# Fitting a minibinder to an acidic sheet

How does a small helical protein grip a surface lined with carboxylates? Those groups are comfortable in water, and a partner that covers them must repay the solvation they lose. Our target, an extracellular endo-alpha-(1->5)-L-arabinanase C-terminal domain-containing protein, poses this problem on strands where acidic residues mingle with glycines, threonines and aromatic rings.

Here is the target: MVASAAVVGKWRIVESATWSRDHLDLCGPAFLKIDADGTGEMAFGALTASVDGGFTPSGVDFDWNGADEGDQVTGTGWADLRDDGWLEGEIAYDNGDDTSFIAKPWPFSAAC

And here is the starting minibinder, 90 residues long: SLWELLEEILENERALIELLEYIANSRFQPEEFRRAAAEALRIYEENGGDEEVLRYYGRKVVDGMRGKLNAKQLKKLKRAAKRILKRNAR

This is the structural model for those sequences.
């Protein structure tokens, strides 16, 4: 019940079963963002995508549509809230591989 | 396979509750099965949380979906079943 509200926000993707941290952050810090209406955005590697999600009791399921090095790509995914406040999930390309991932809350704290 | 995962879920009360809650709340799953899952949970609660009642109606939902889901729906359901079993492993 409460999990859907808790996944709203921006999440820093820090691990993937398939991709190294350097690959994830190739074009900037990798993230998944879920807005209150279930839509959102994600980016990792060279991918940028819009997210079209639906809340579930444990988190969010979603479809995504975006561009990866200029090619249109689509897929699905899910993200569930862990007891420690991080996300675990999967991102899958429709015509490609899928991967698990771990994300933590986005670090909004000002540096220096 | 998905159906082997679902058979395992049907034997675990906590996993079956989670599955039915997932189906009932997923906008990606067909309305027919969303309503059927919600009804199964309602009946379960009205009967004092009787595990055998849950299993009976849960099986009806699971069997009813056989052959009725498109490829994306099957993929989402299979992934949900896997993570539900992982969370409820002993």

Every structure and change in binding we discuss is computed, not measured.

At the start, the binder's helix 2 and the following loop bring Tyr22, Asn25, Arg27 and Phe28 to the target, while helix 5 supplies Lys76, Arg79, Arg83 and Arg87. Each design makes one edit to the current lead, the best binder so far, and is ranked against it.

## 1. R83F

Set against the starting design, the R83F variant shows inferior predicted binding. Arg83 forms salt bridges with the target's Asp61 and Asp80 and rests against its Trp78. Phenylalanine could offer packing but no charge, a likely source of the loss, though the variant cannot be placed reliably.

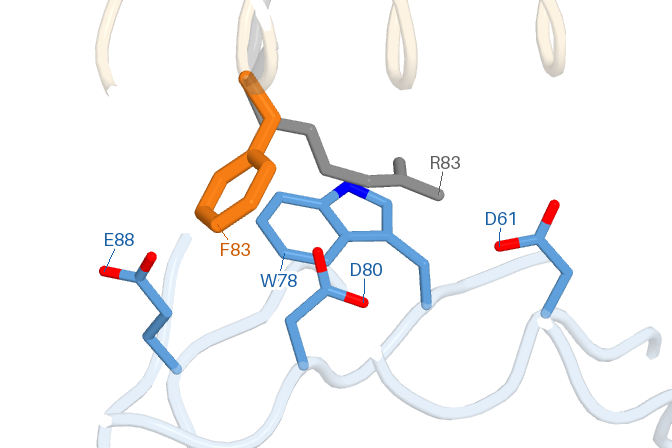
R83F laid onto the earlier design's pose, with the old side chain in gray, the new in orange, and target Asp61, Trp78, Asp80 and Glu88 in blue. In every panel, a dashed line is a polar contact in that particular model; the text goes by what most predictions agree on, which may be fewer bonds.

## 2. R83A

With R83A, the target is expected to find the binder a far looser partner. No dependable pose emerges, but a methyl group is presumably too short to replace arginine's packing, and it cannot pair with an aspartate.

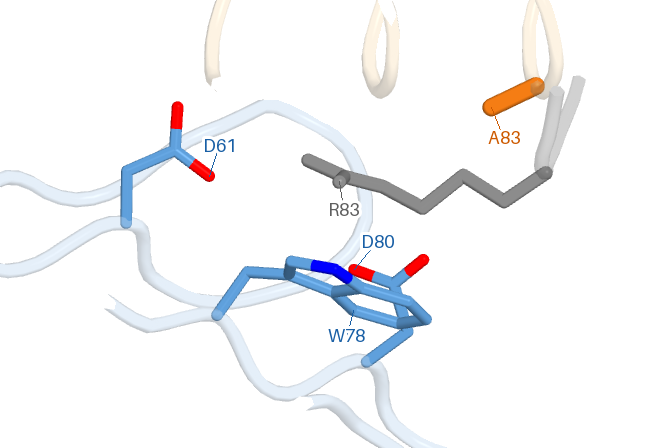
R83A beside target Asp61, Trp78 and Asp80.

## 3. R83E

R83E is predicted to reduce affinity sharply. The geometry is uncertain, but we are putting a negative charge where arginine pairs with the target's Asp61 and Asp80, so repulsion is a reasonable inference.

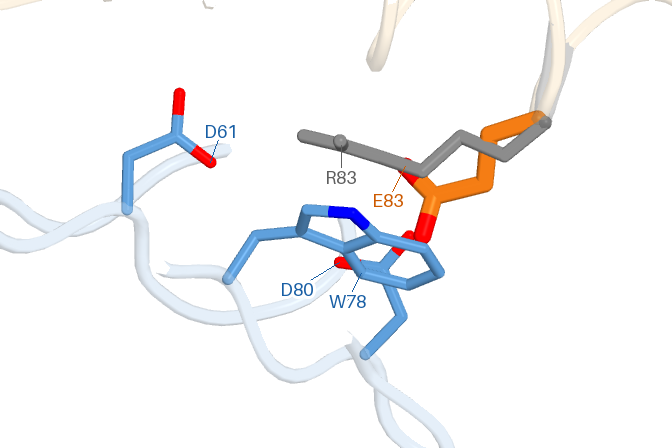
R83E laid onto the earlier design's pose, near target Asp61, Trp78 and Asp80.

## 4. R83K

The R83K variant's computed binding is far inferior to the current lead's. Lysine keeps the charge, yet yields no trustworthy pose. Charge alone seems insufficient: arginine's longer reach and broad, flat guanidinium group may be what lets it span the target's aspartates.

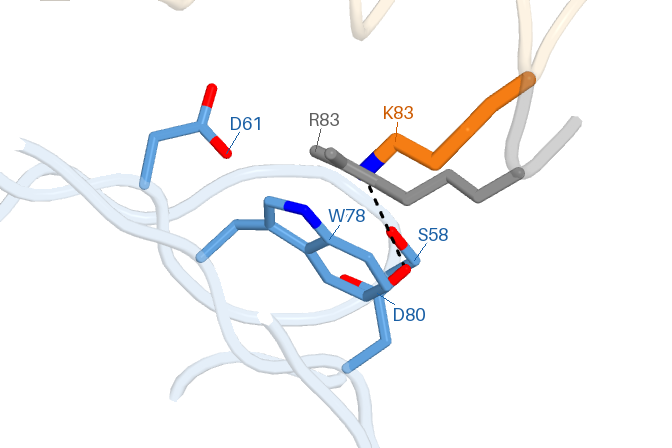
R83K with target Ser58, Asp61, Trp78 and Asp80.

## 5. R83V

Build in R83V, and we get a much looser predicted partner. Valine is short, branched and uncharged, so it probably leaves the target's Asp61 and Asp80 unpaired, although its placement is unresolved. The starting design remains the current lead.

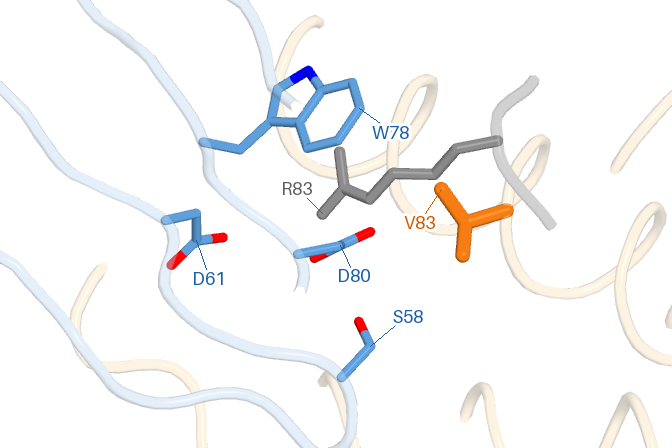
R83V with target Ser58, Asp61, Trp78 and Asp80.

## 6. N25M

N25M is predicted to enhance affinity greatly. On the binder's helix 2, Asn25 packs only against target Pro57. Methionine keeps that contact and extends to target Phe55 and Thr56. Its flexible, nonpolar chain plausibly covers this patch without the cost of pulling an amide out of water. We carry N25M forward in the current lead.

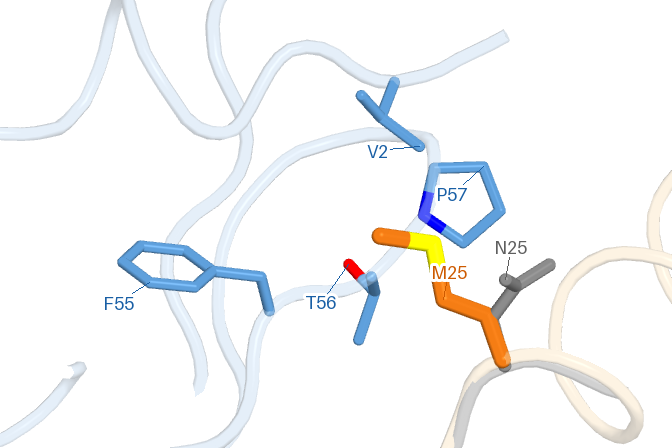
N25M among target Val2, Phe55, Thr56 and Pro57.

## 7. F28K

Against this new lead, the F28K variant's modelled binding is far inferior. The binder's loop residue Phe28 lies on target Gly53, Asp61 and Phe62. Lysine gives no reliable pose; perhaps even a complementary charge cannot replace a flat ring over the backbone that glycine leaves exposed.

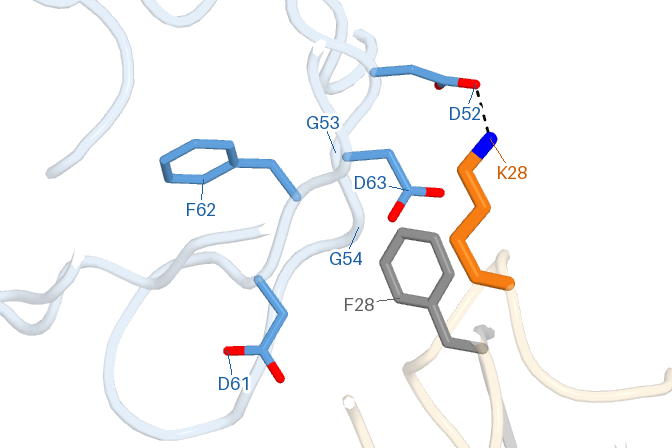
F28K beside target Asp52 through Gly54 and Asp61 through Asp63.

## 8. M25L

With M25L, the binder is expected to be a looser partner. Leucine still meets target Pro57 but gives up Phe55 and Thr56, and the current lead's salt bridge from binder Lys72 to target Asp63 also disappears. Both side chains are hydrophobic, so methionine's unbranched reach probably matters. We keep Met25.

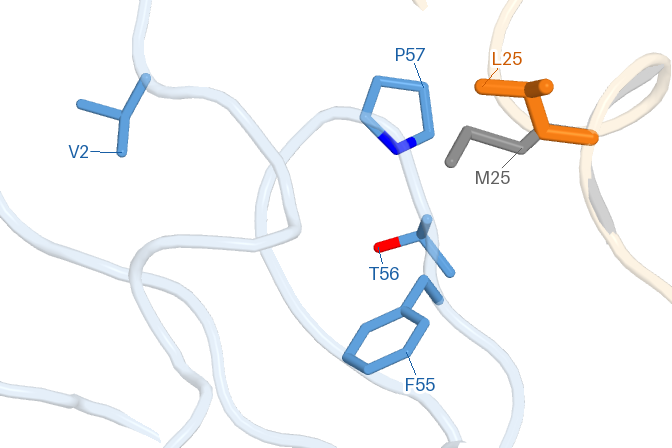
M25L among target Val2, Phe55, Thr56 and Pro57.

## 9. R83L

R83L is predicted to reduce affinity substantially. Leucine retains packing against target Trp78 but forfeits arginine's salt bridges. Elsewhere, binder Lys72 loses its bridge to target Asp63, and binder Arg79 its polar links to target Thr76 and Asp98. This suggests that Arg83 helps position the rest of helix 5.

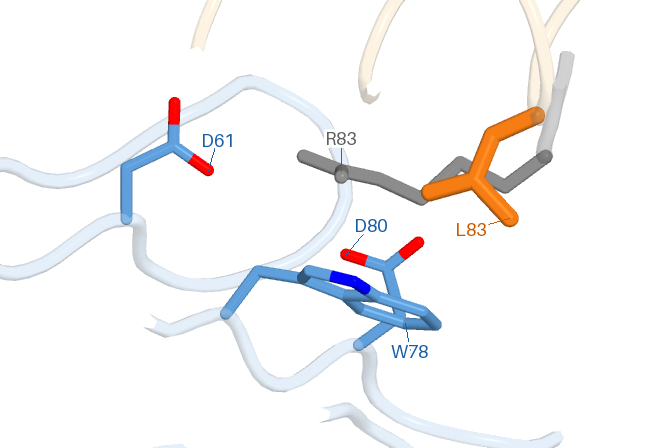
R83L beside target Asp61, Trp78 and Asp80.

## 10. R83W

Compared with the current lead, the R83W variant has far inferior predicted binding. Tryptophan rests against target Ser58 and Asp80, without arginine's salt bridges or its contact with target Trp78. The binder's Lys72, Arg79 and Arg87 also lose their links to target Asp63, Thr76 and Asp80, respectively. The bulky ring may disturb the helix's fit, but the contacts do not establish why phenylalanine costs less than the other replacements.

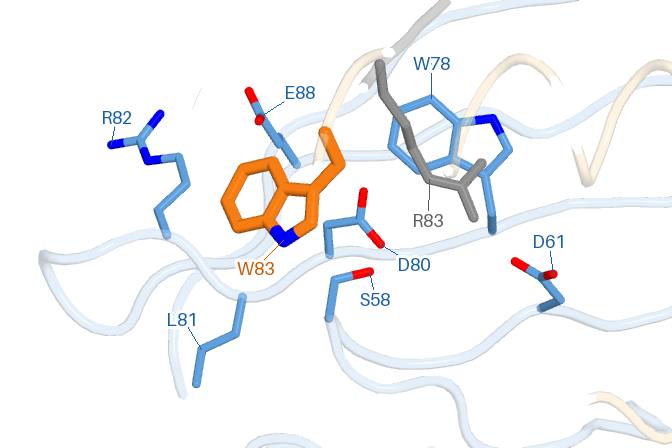
R83W with target residues including Ser58, Asp61, Trp78 and Asp80.

## 11. E21M

If we introduce E21M, the target is expected to find an essentially unchanged partner. On helix 2, the binder's Glu21 only grazes target Pro57, whereas methionine packs against both that proline and target Met1. The added contact brings no clear predicted gain, for reasons the structure leaves open. Glu21 stays.

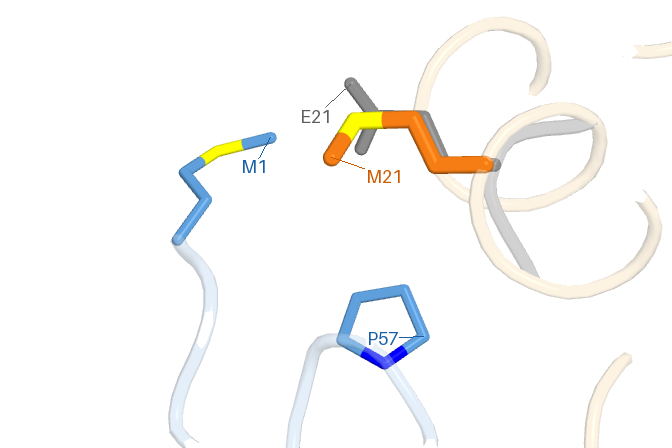
E21M near target Met1 and Pro57.

## 12. Y22W

Y22W is predicted to reduce affinity. Tyr22, also on helix 2, packs against target Thr56 and Asp61 and hydrogen-bonds to that aspartate. Tryptophan preserves the hydrogen bond and the threonine contact but loses the packing against the aspartate. Tyrosine's smaller ring seems better shaped to do both jobs.

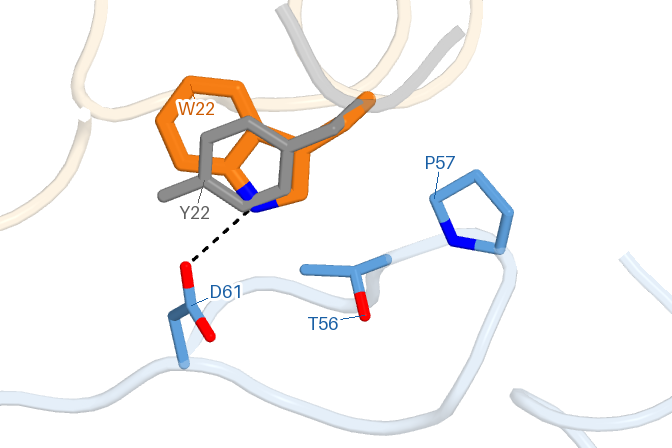
Y22W beside target Thr56, Pro57 and Asp61.

## 13. F28I

The F28I variant falls far below the current lead in computed binding. Isoleucine is hydrophobic, but its branched shape probably cannot reproduce the ring's flat contact with target Gly53, Asp61 and Phe62. Without a settled pose, that remains an inference.

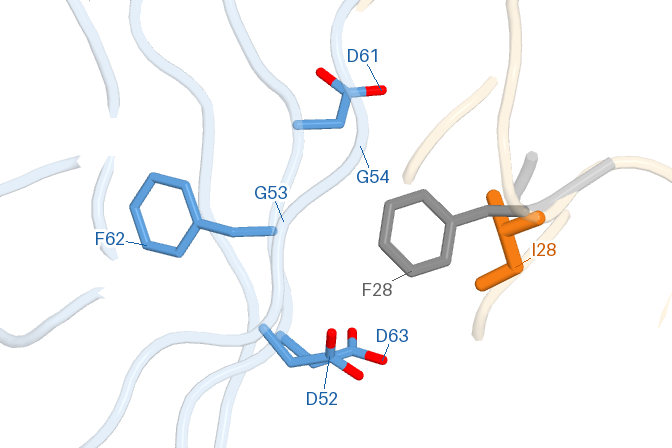
F28I laid onto the earlier design's pose, near target Asp52 through Gly54 and Asp61 through Asp63.

## 14. F28D

Engineer in F28D, and the binder becomes a far looser predicted partner. The ring's packing vanishes, and the new carboxylate sits near target Asp63, where it is probably repelled. Binder Lys76 gains contact with target Thr76 but loses its hydrogen bond to the backbone of target Phe62.

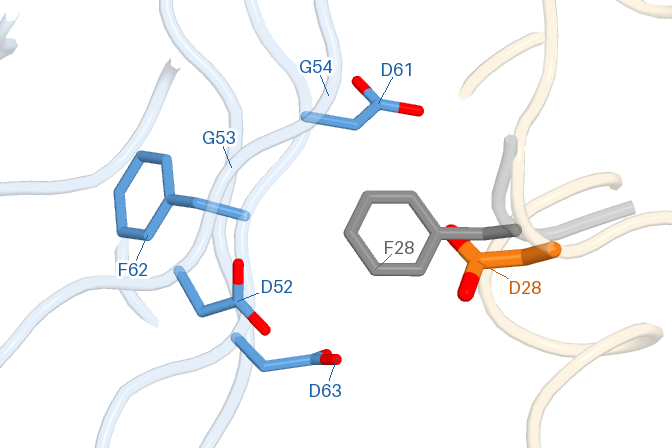
F28D beside target Asp52 through Gly54 and Asp61 through Asp63.

## 15. R27V

R27V is predicted to lower affinity. From the binder's loop, Arg27 forms a salt bridge with target Asp52, hydrogen-bonds to the backbone of target Gly53 and lies against neighboring Gly54. Valine merely brushes that last glycine, apparently lacking the length and polarity this strand calls for. We retain Arg27.

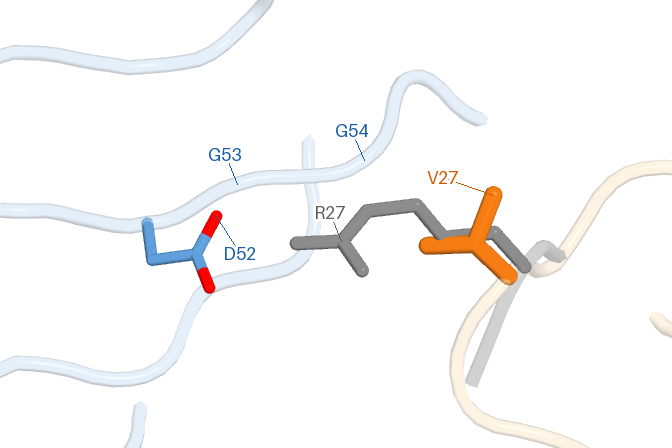
R27V with target Asp52, Gly53 and Gly54.

## 16. R79W

Set against the current lead, the R79W variant shows superior predicted binding. On helix 5, Arg79 hydrogen-bonds to the target's Thr76, packs against its Trp78, and pairs with its Glu90 and Asp98. Tryptophan instead spreads across target Thr76, Gly77, Trp78, Glu90 and Ala92, donating a hydrogen bond to the glutamate.

The neighbors adjust too. Binder Lys75 takes over the bridge to target Asp98, and binder Lys76 gains packing against target Asp61 and a hydrogen bond to target Thr76, although binder Lys72 loses its bridge to target Asp63. Broader packing, with the polar groups still partnered, plausibly explains the gain. We keep R79W.

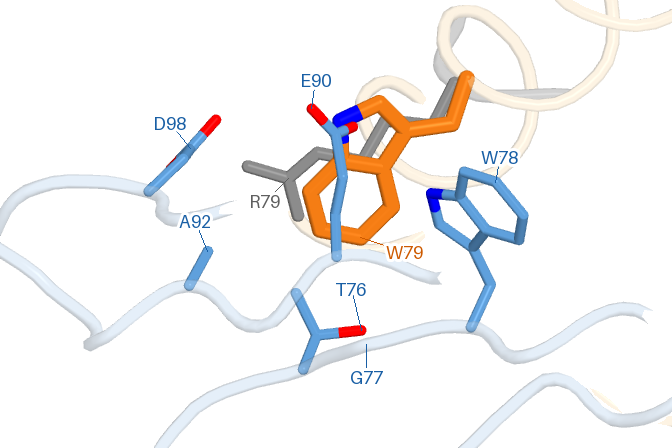
R79W among target Thr76, Gly77, Trp78, Glu90, Ala92 and Asp98.

## What this target wants

The best design overall combines N25M and R79W. Its predicted binding is far better than the starting design's, and its interface is modelled with confidence.

Here is its sequence: SLWELLEEILENERALIELLEYIAMSRFQPEEFRRAAAEALRIYEENGGDEEVLRYYGRKVVDGMRGKLNAKQLKKLKWAAKRILKRNAR

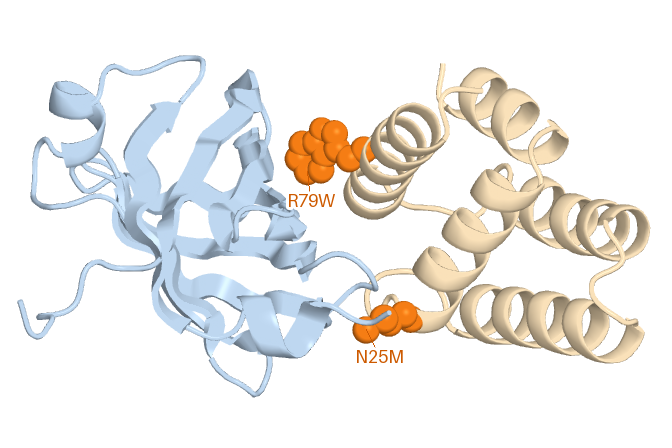
The whole final complex, with the target in pale blue, the binder in pale orange, and the side chains changed by N25M and R79W as orange spheres.

The predictions favor positive side chains that reach the target's carboxylates, together with flat rings over its glycine-containing strands. On the binder, that means arginine at 83 to span target Asp61 and Asp80, arginine at 27 for target Asp52, phenylalanine at 28 and tryptophan at 79. Helix 2 does best with tyrosine at 22, which both packs and hydrogen-bonds, and long, flexible methionine at 25. The binder's Lys72, Lys75, Lys76 and Arg87 pair with target Asp94, Asp98, Asp63 and Asp80, respectively, though no edit tests them directly.

The predictions argue against replacing the binder's Arg83, even with lysine, against charged or branched side chains at 28, and against shortening 25 or 27 or enlarging 22. Extra packing at 21 appears to add little. Even on this acidic surface, they favor positive charge only where its shape fits, and at position 79 they prefer a broad ring that can also donate a hydrogen bond.